The target is a protein from Alteromonadales bacteria that contains a solute-binding protein family 3/N-terminal domain; the sequence used here may be just one domain of it.

Target sequence: MMNKLTPLIMLSLVSFLANSATITIRSDVWFPMNAAPGATPAGYMIDFANEIFNAAGHQIEYKTMPWERAVKQVRDGKFDCVIGAYTDDAPDFIFPKESWGTDVSSFYVQAADSWRFKGDDSLKGKKIGIISGYSYGDKMDALIKANPASYKAATGNDALEKNLKKLNAGRLDIVIESQAVGAAKVSELGLSANIVSGGEDGNPTPLYIACSPSKASSQEYIDIIDKGTKQLRESGKLKQILSVYGLNDWK

Starting binder, an 87-residue miniprotein: MKKPKKISFEVTEESLEKIRKFLKSLPEEDLEKVKEEFKKAKENRRGRGGGWGFRVKANNGDVLVFWFSSETTEEEVEAFLKILKEL

Predicted structure:
């Protein structure tokens, strides 16, 4: 009687291996979205990318460079993705359906202050903290230029912190800053009970991770991102990650 | 069934005639969307030095993309605007 060796034993070495890839991510620094490489906390978009790609059996390689260079090199296919992109930054890129946050200018006020933003006229008579050399958009920049006595510019690497401390002390009525940037600094300073958003200048603009238009792999990575973002939200992990930065889910 | 396409142009001196021909081929409603989105994007640019642009979802589901690199001159942007005004 011949011994029956099944071909299936000979095929046991053909296991279904998930191939690990390293997804290369490039950007400039924009806390709380992304910090310097190796920082703790890393930035919430880096935390998302790690959670999502690690769960898919992949790793990320995150490095910083000037934004102009990051966009060009990803567009040319040298690297896989940028983070912290508006669609208008690189409309030719492959974007997920799911954003990774929003950006909007916010008017921070004392929690006890009943003032809320109701258009440019509602800013009249207020002492408003800004950062020297920042652009707040064409309309707001024109308003600042026209009203130099109302707008108090802070300088230095700690300019936002100085402004928020002045706001907390009642020396400013309003501080203008990106909603996410402002919320993260308020949380860092332990001022979340005392300083709140008093409204936004316009509608929030979605921010994304966006991948190269020149690489065949980009659609696969974007599909992983969309699935993973949904899973992070449904599991409560997205909220948990955001809470480290004093942020709430933008949906 | 025909799947939607992504149709993307870098706006440069070299691409302007191809862009003009493409824009002339659009239904009027889609051309008006291109005009509107260009105006919004130009007015609301967020300066990071990496270029800018905009997207339009055409009525047939196609995604139209026009983008301006960090090397794009003001003359090239104005030439694009001139095409839109002429159409």
């Amino acid at each position: 009687m011949m011994n029956k060796l099944t071909p299936l034993i000979m095929l046991s070495l053909v296991s279904f291996l998930a191939n690990s890839a390293t997804i290369t991510i490039r950007s400039d620094v924009w806390f709380p979205m992304n910090a310097a490489p190796g920082a703790t906390p890393a930035g919430y978009m880096i935390d998302f990318a790690n959670e999502i790609f690690n769960a898919a059996g992949h790793q990320i390689e995150y490095k910083t460079m000037p934004w102009e260079r990051a966009v060009k090199q990803v567009r040319d296919g040298k690297f896989d993705c940028v983070i912290g992109a508006y669609t208008d930054d690189a409309p030719d890129f492959i974007f997920p359906k799911e954003s990774w946050g929003t950006d909007v200018s916010s008017f921070y006020v004392q929690a006890a202050d009943s003032w809320r933003f109701k258009g440019d006229d509602s800013l009249k008579g207020k002492k408003i903290g800004i950062i020297s050399g920042y652009s707040y958009g064409d309309k707001m920049d024109a308003l600042i230029k026209a009203n130099p006595a109302s707008y108090k510019a802070a300088t230095g690497n700690d300019a936002l912190e100085k402004n928020l401390k002045k706001l907390n002390a009642g020396r400013l009525d309003i501080v203008i800053e990106s909603q996410a940037v402002g919320a993260a600094k308020v949380s860092e300073l332990g001022l979340s009970a005392n300083i709140v958003s008093g409204g936004e200048d316009g509608n929030p603009t979605p921010l994304y991770i966006a991948c190269s238009p020149s690489k065949a792999s980009s659609q696969e990575y974007i599909d992983i991102i969309d699935k993973g973002t949904k899973q992070l939200r449904e599991s409560g992990k997205l909220k948990q990650i955001l809470s480290v930065y004093g942020l709430n889910d933008w949906k | 069934m025909k799947k939607p396409k992504k149709i993307s142009f870098e706006v440069t001196e070299e691409s302007l005639e191809k862009i003009r021909k493409f824009l002339k081929s659009l239904p009027e409603e889609d051309l008006e969307k291109v005009k509107e989105e260009f105006k919004k994007a130009k007015e609301n640019r967020r300066g990071r030095g990496g270029g800018w642009g905009f997207r339009v979802k055409a009525n047939n589901g196609d995604v139209l993309v026009f983008w301006f690199s960090s090397e794009t001159t003001e003359e090239e942007v104005e030439a694009f605007l001139k095409i839109l005004k002429e159409l």

The site centres on the target's stretch from Gly84 to Phe95, where the acidic Asp88, Asp89 and Asp92 lie among Tyr86, Pro91 and other nonpolar residues. Asp28, Trp30 and a helix bearing Trp67, Glu68 and Arg75 complete it. All structures and effects on binding described here come from a computer model, with nothing measured. Substitutions always refer to the binder, and each design is made from and compared with the current lead, initially the starting binder.

The first design is Lys6Ala/Arg46Ala/Val65Met. Lys6, in the first strand, hydrogen bonds to the backbone of target Asp92 and Phe93; Arg46, in a loop, lies against target Tyr86 and hydrogen bonds to Thr205; Val65, in the third strand, rests on target Pro91 and Asp92. Predicted affinity decreases sharply, and the model finds no reliable pose. Lost hydrogen bonds or crowding by methionine could be responsible.

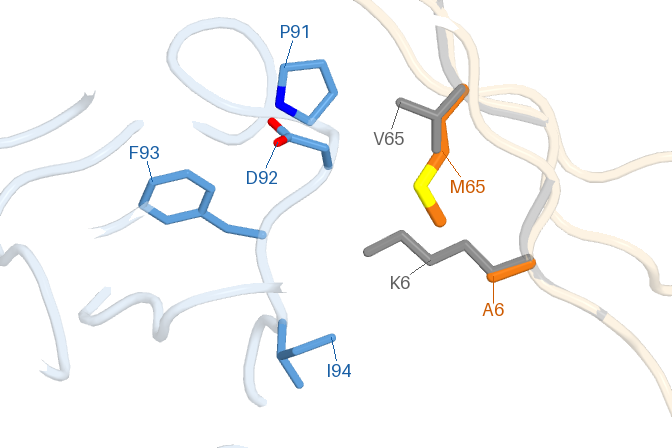
Lys6Ala and Val65Met overlaid on the earlier pose near target Pro91 to Ile94, with old side chains gray, new ones orange and target residues blue. Throughout, dashed lines are the polar contacts of just the one model drawn; the discussion ignores those that don't recur across predictions.

Next comes Glu43Arg/Arg46Leu/Gly51Leu. Glu43, in the second helix, grazes target Asp138, Arg46 meets Tyr86 and Thr205, and the loop's Gly51 brushes Asp88 and Asp89. This design is much less likely to bind, by the model, and its placement is uncertain. Leucine cannot supply arginine's side-chain hydrogen bonds or glycine's flexibility, and either loss might matter.

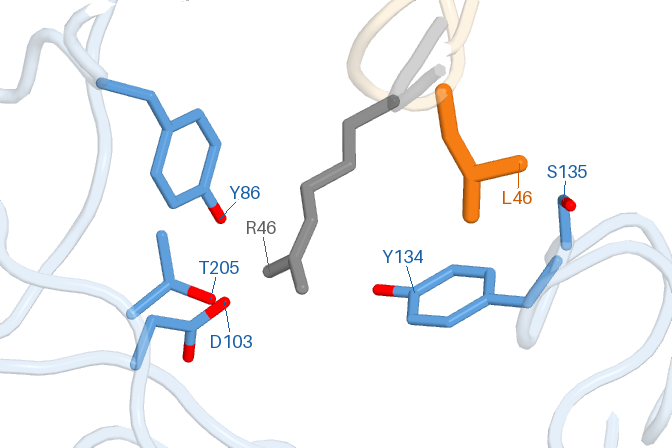
Arg46Leu overlaid on the earlier pose near target Tyr86, Tyr134 and Thr205.

In Lys42Arg/Glu43Lys/Val65Ala, Lys42 has no lasting target contact, Glu43 is just within reach of target Asp138, and Val65 covers Pro91 and Asp92. The combination is predicted to be advantageous and becomes the current lead. Ala65 keeps only the Pro91 contact, while the binder's Arg55 gains packing against Thr87 and loses a hydrogen bond to the Phe93 backbone. A smaller residue may let the sheet settle closer, and added positive charge may suit the acidic surface, but the effects cannot be separated.

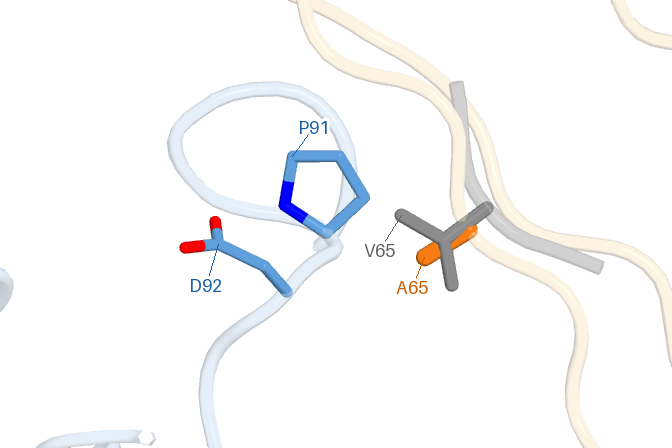
Val65Ala beside target Pro91 and Asp92.

Arg48Asn/Gly49Val/Gly53Lys alters the loop and the second strand. In the starting pose, Arg48 forms salt bridges with target Asp28 and Asp89, lies against Trp30 and Trp67, and hydrogen bonds to the Gly84 backbone. Gly49 skims target Glu68, and Gly53 shares a backbone hydrogen bond with Asp88. The set is predicted to be severely damaging, with no dependable pose. Asparagine lacks arginine's reach and charge, and replacing the glycines may also strain the backbone.

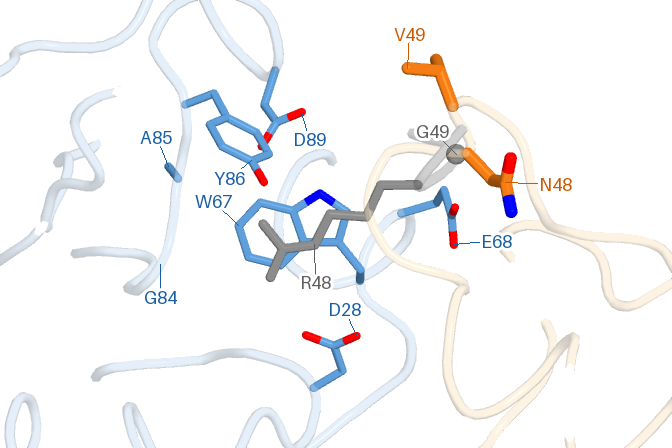
Arg48Asn and Gly49Val near target Asp28, Trp67, Glu68 and Asp89.

Arg48Leu changes only the arginine that reaches the target's aspartates, tryptophans and Gly84 backbone. Predicted affinity falls steeply, and the model cannot place the binder with confidence. Leucine could in principle pack against aromatic rings, so the result suggests that this spot also needs arginine's charged, hydrogen-bonding tip.

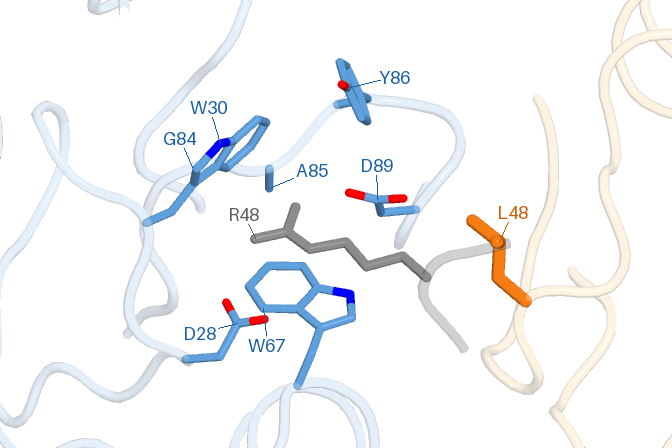
Arg48Leu overlaid on the earlier pose among target Asp28, Trp30, Trp67, Gly84 and Asp89.

With Lys6Ile/Gly51Ser/Phe54Tyr, the residues replaced are the lysine bonded to the backbone of target Asp92 and Phe93, a glycine at the fringe of Asp89, and a second-strand phenylalanine in faint contact with Asp88 and Pro91. The result is more likely to bind, by the model, and takes over as the current lead.

Ile6 packs against target Asp92 and Ile94, Ser51 hydrogen bonds to the Asp89 backbone, and Tyr54 stays peripheral. The binder's Arg55 regains its Phe93 bond and meets Phe95, while Arg48 gives up its Asp89 salt bridge and bonds to the Ile83 backbone. Isoleucine favors strands and offers a nonpolar partner for Ile94, a plausible contribution, though it is not tested alone.

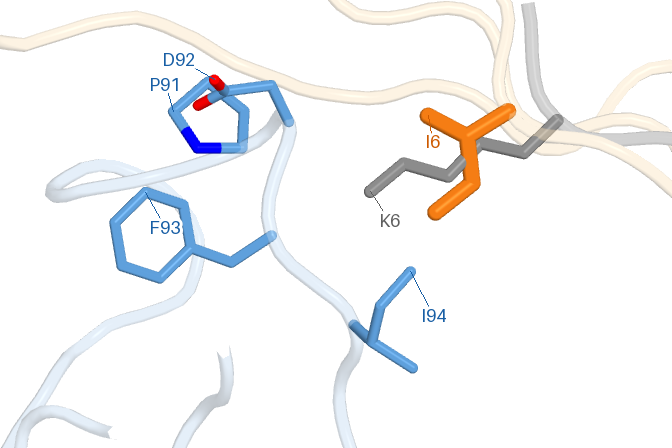
Lys6Ile beside target Asp92, Phe93 and Ile94.

Lys40Arg is a single substitution in the second helix, where the lysine makes no consistent target contact. Predicted affinity increases, making this the current lead. Arg40 forms a salt bridge with target Asp88, probably because its longer side chain and broad guanidinium group engage the carboxylate more readily. The binder's Arg46 adds a backbone hydrogen bond to Asp88, though Glu37 now brings a like charge close to it. The bonds from Ser51 to Asp89 and Arg48 to Ile83 disappear, as does Ile6's contact with Asp92.

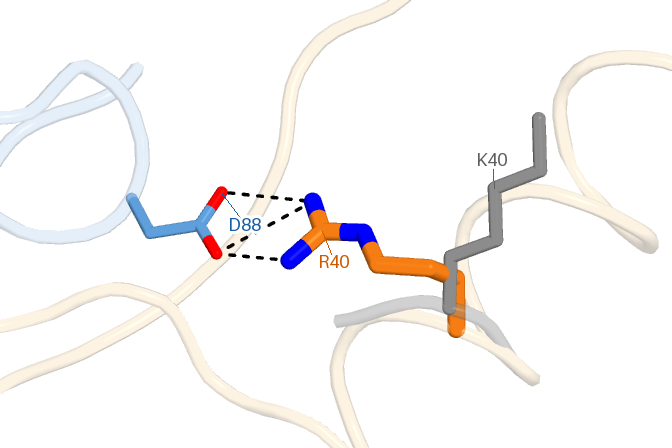
Lys40Arg beside target Asp88.

Arg40Lys/Arg48Lys/Arg55His exchanges three arginines. Arg40 pairs with target Asp88. Arg48 now nestles among target Trp30, Trp67, Tyr86 and Asp89, with hydrogen bonds to Gly84 and Asp89. Arg55, in the second strand, lies across target Thr87, Pro91 and Phe95 and bonds to the backbone of Pro91 and Phe93. A large decrease in affinity is predicted. Neither lysine holds a lasting contact, whereas His55 retains everything except the Phe93 bond. Positive charge alone seems insufficient, although the loss cannot be assigned to one position.

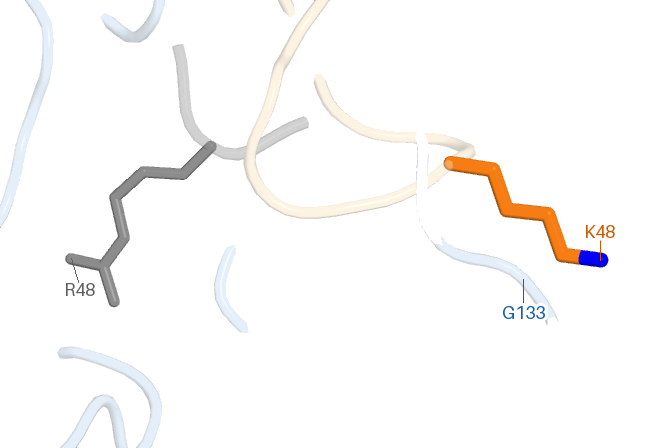
Arg48Lys near target Gly133, with the earlier binder overlaid on the new pose.

The following design is Arg46Leu/Arg48Tyr/Ala65Ile. Arg46 touches target Asp88 and Thr205, Arg48 sits among the aromatic rings, and Ala65 rests on Pro91. By the model, binding becomes far less likely, and no convincing pose emerges. The loop loses positive charge next to an acidic surface, and tyrosine or isoleucine may also fit poorly.

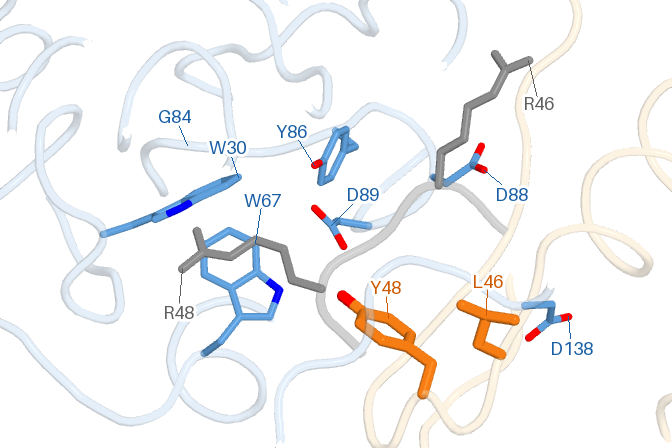
Arg48Tyr and Arg46Leu overlaid on the earlier pose near target Trp30, Trp67, Tyr86 and Asp89.

Arg40Lys/Arg55Glu/Phe66Tyr involves the partner of target Asp88, the arginine spanning Thr87, Pro91 and Phe95, and a third-strand phenylalanine that only grazes Pro91. These substitutions are predicted to be very damaging, leaving the pose unresolved. Glutamate cannot donate hydrogen bonds to backbone carbonyls and may be repelled by nearby aspartates, which would compound the loss of Arg40.

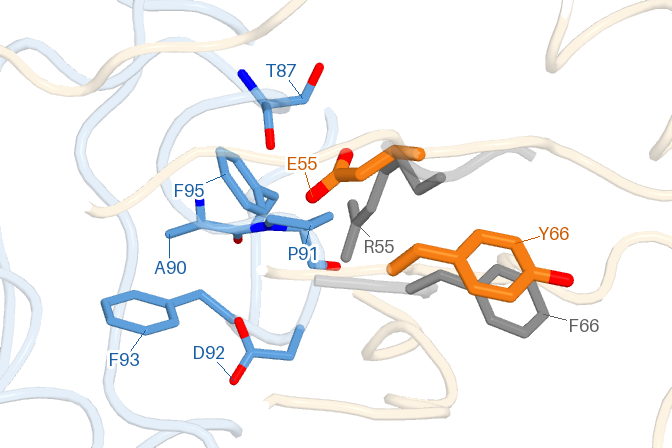
Arg55Glu and Phe66Tyr overlaid on the earlier pose near target Thr87, Pro91, Phe93 and Phe95.

Arg48Leu/Ser51Lys/Trp67Tyr replaces the loop arginine, a serine loosely adjoining target Val71, Arg75, Asp88 and Asp89, and the binder's own Trp67, which lies against target Arg75, Pro91 and Asp92. Predicted affinity drops heavily, and the model settles on no clear arrangement. Arg48Leu had a similar effect alone, so little can be learned about its companions.

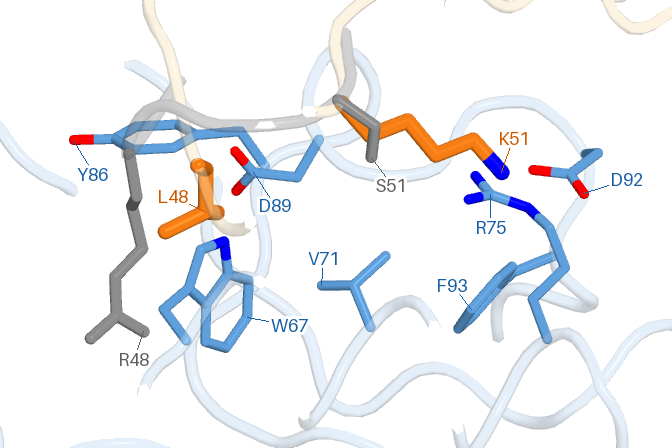
Arg48Leu and Ser51Lys overlaid on the earlier pose near target Trp67, Arg75, Tyr86 and Asp89.

In Gly47Asp/Ser51Thr/Gly53Arg, the loop's Gly47 brushes target Tyr86 and Asp89, Ser51 is peripheral, and Gly53 pairs with the Asp88 backbone. The model rates binding as much less likely and offers no trustworthy pose. Asp47 may be repelled by Asp89, and a side chain at position 53 may obstruct the close approach of the backbones.

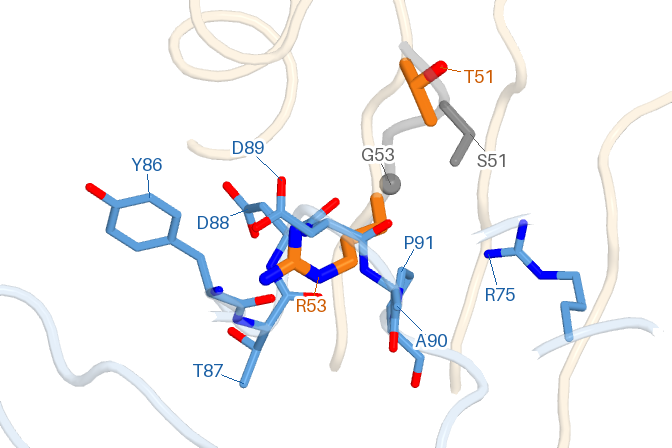
Gly53Arg and Ser51Thr overlaid on the earlier pose near target Arg75, Asp88, Asp89 and Pro91.

Gly53Asp changes only the glycine bonded to the backbone of target Asp88. The substitution is predicted to be highly damaging, with the binder's position left in doubt. Charge repulsion could contribute, but designs with lysine or arginine here fare similarly, albeit with other changes. The simplest inference is that the position needs glycine's small size or backbone freedom.

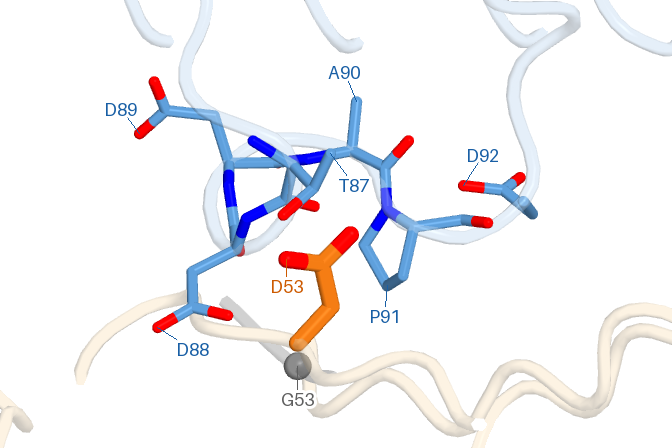
Gly53Asp overlaid on the earlier pose beside target Thr87 to Asp92.

Arg48Ser puts a small polar residue in place of the arginine lying among target Trp30, Trp67, Tyr86 and Asp89. Predicted affinity decreases greatly. Ser48 makes no sustained contact, and the binder's Arg46 loses its Asp88 bond and Thr205 packing, although Ser51 gains a hydrogen bond to target Arg75. Arg48 therefore appears to hold the surrounding loop in place.

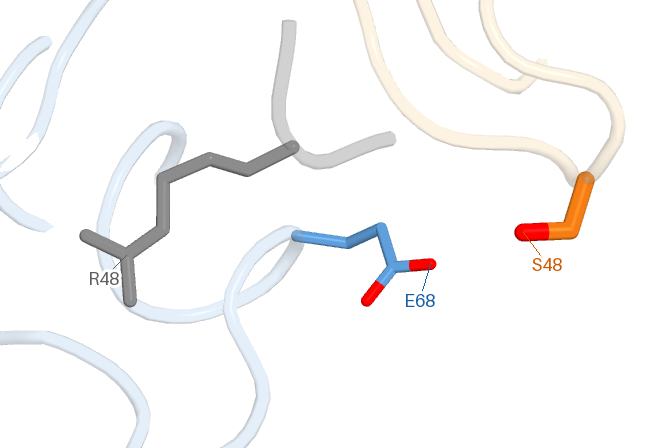
Arg48Ser near target Glu68, with the earlier binder overlaid on the new pose.

Ser51Glu/Arg55Trp/Phe66Ser changes the serine near target Asp88 and Asp89, the arginine bonded to the Pro91 and Phe93 backbone, and the phenylalanine at the edge of Pro91. Binding is far less likely, by the model, which yields no secure pose. Glutamate adds negative charge near aspartates, tryptophan may not reproduce arginine's hydrogen bonds, and losing Phe66 could loosen the binder's fold.

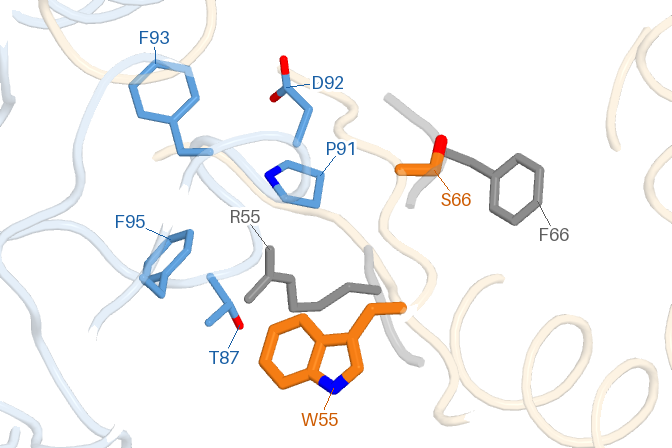
Arg55Trp and Phe66Ser overlaid on the earlier pose near target Thr87, Pro91, Phe93 and Phe95.

Arg40Lys/Arg45Val/Tyr54Val centres on target Asp88: Arg40 forms a salt bridge with it, while the loop's Arg45 and the strand's Tyr54 touch it only lightly. Predicted affinity decreases. Lys40 merely grazes Asp88, Val45 packs against Tyr86, and Val54 remains marginal. The binder's Arg46 loses its Asp88 bond and meets Trp30 and Tyr134, while Arg42 gains a backbone bond to Asp88. The new contacts apparently fail to offset the lost salt bridge, consistent with the earlier Lys40Arg result.

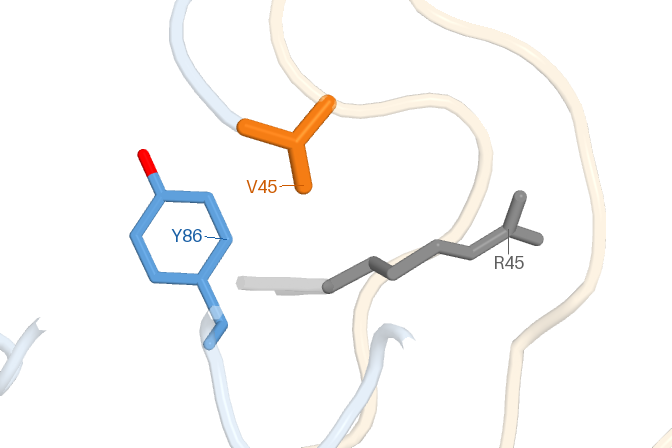
Arg45Val beside target Tyr86, with the earlier binder overlaid on the new pose.

Arg48Met offers a long, flexible, uncharged side chain where arginine meets the target's aromatic rings and Gly84 backbone. It is predicted to be strongly damaging. Met48 finds no stable contact, and the binder's Arg46 again loses its Asp88 bond and Thr205 packing. Together with the other replacements, this suggests that length, polarity or charge alone cannot stand in for the guanidinium group.

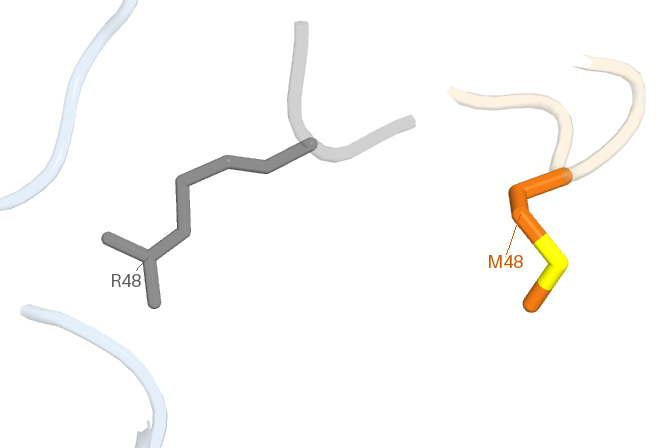
Arg48Met, with the earlier binder overlaid on the new pose and no target residue close enough to draw.

The best design overall carries Lys6Ile/Lys40Arg/Lys42Arg/Glu43Lys/Gly51Ser/Phe54Tyr/Val65Ala. It is far more likely to bind than the starting binder, by the model, and its interface is predicted with confidence.

Its sequence is: MKKPKIISFEVTEESLEKIRKFLKSLPEEDLEKVKEEFKRARKNRRGRGGSWGYRVKANNGDVLAFWFSSETTEEEVEAFLKILKEL

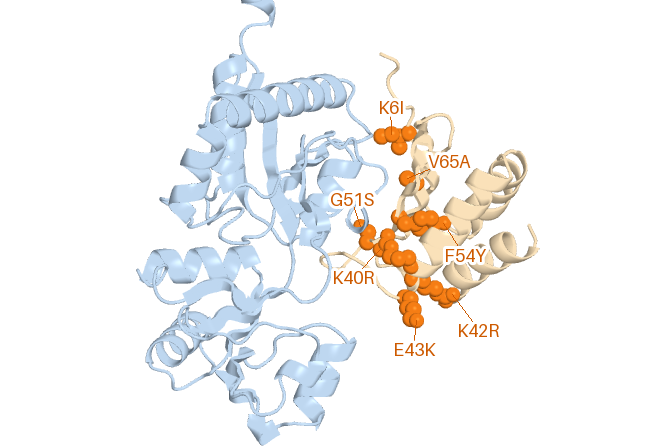
The final complex, with the target pale blue, the binder pale orange and side chains that differ from the start as orange spheres.

For this target, the predictions favor arginine at binder position 48, packed among target Trp30, Trp67 and Tyr86 and bonded to the Gly84 backbone. They also favor glycine at 53 for backbone pairing with target Asp88, and arginine over lysine at 40 for a salt bridge to the same residue. Single substitutions support each of these choices.

Evidence from combined substitutions supports keeping the binder's Arg55 along target Thr87, Pro91, Phe93 and Phe95, and Arg46 beside Asp88 and Thr205. It also points to nonpolar packing, with the binder's Ile6 against Ile94 and its small Ala65 and broad Trp67 against Pro91. The changes to avoid, by the model, are replacing the interface arginines, even with lysine, giving position 53 a side chain and, more tentatively, adding negative charge near the target's aspartates.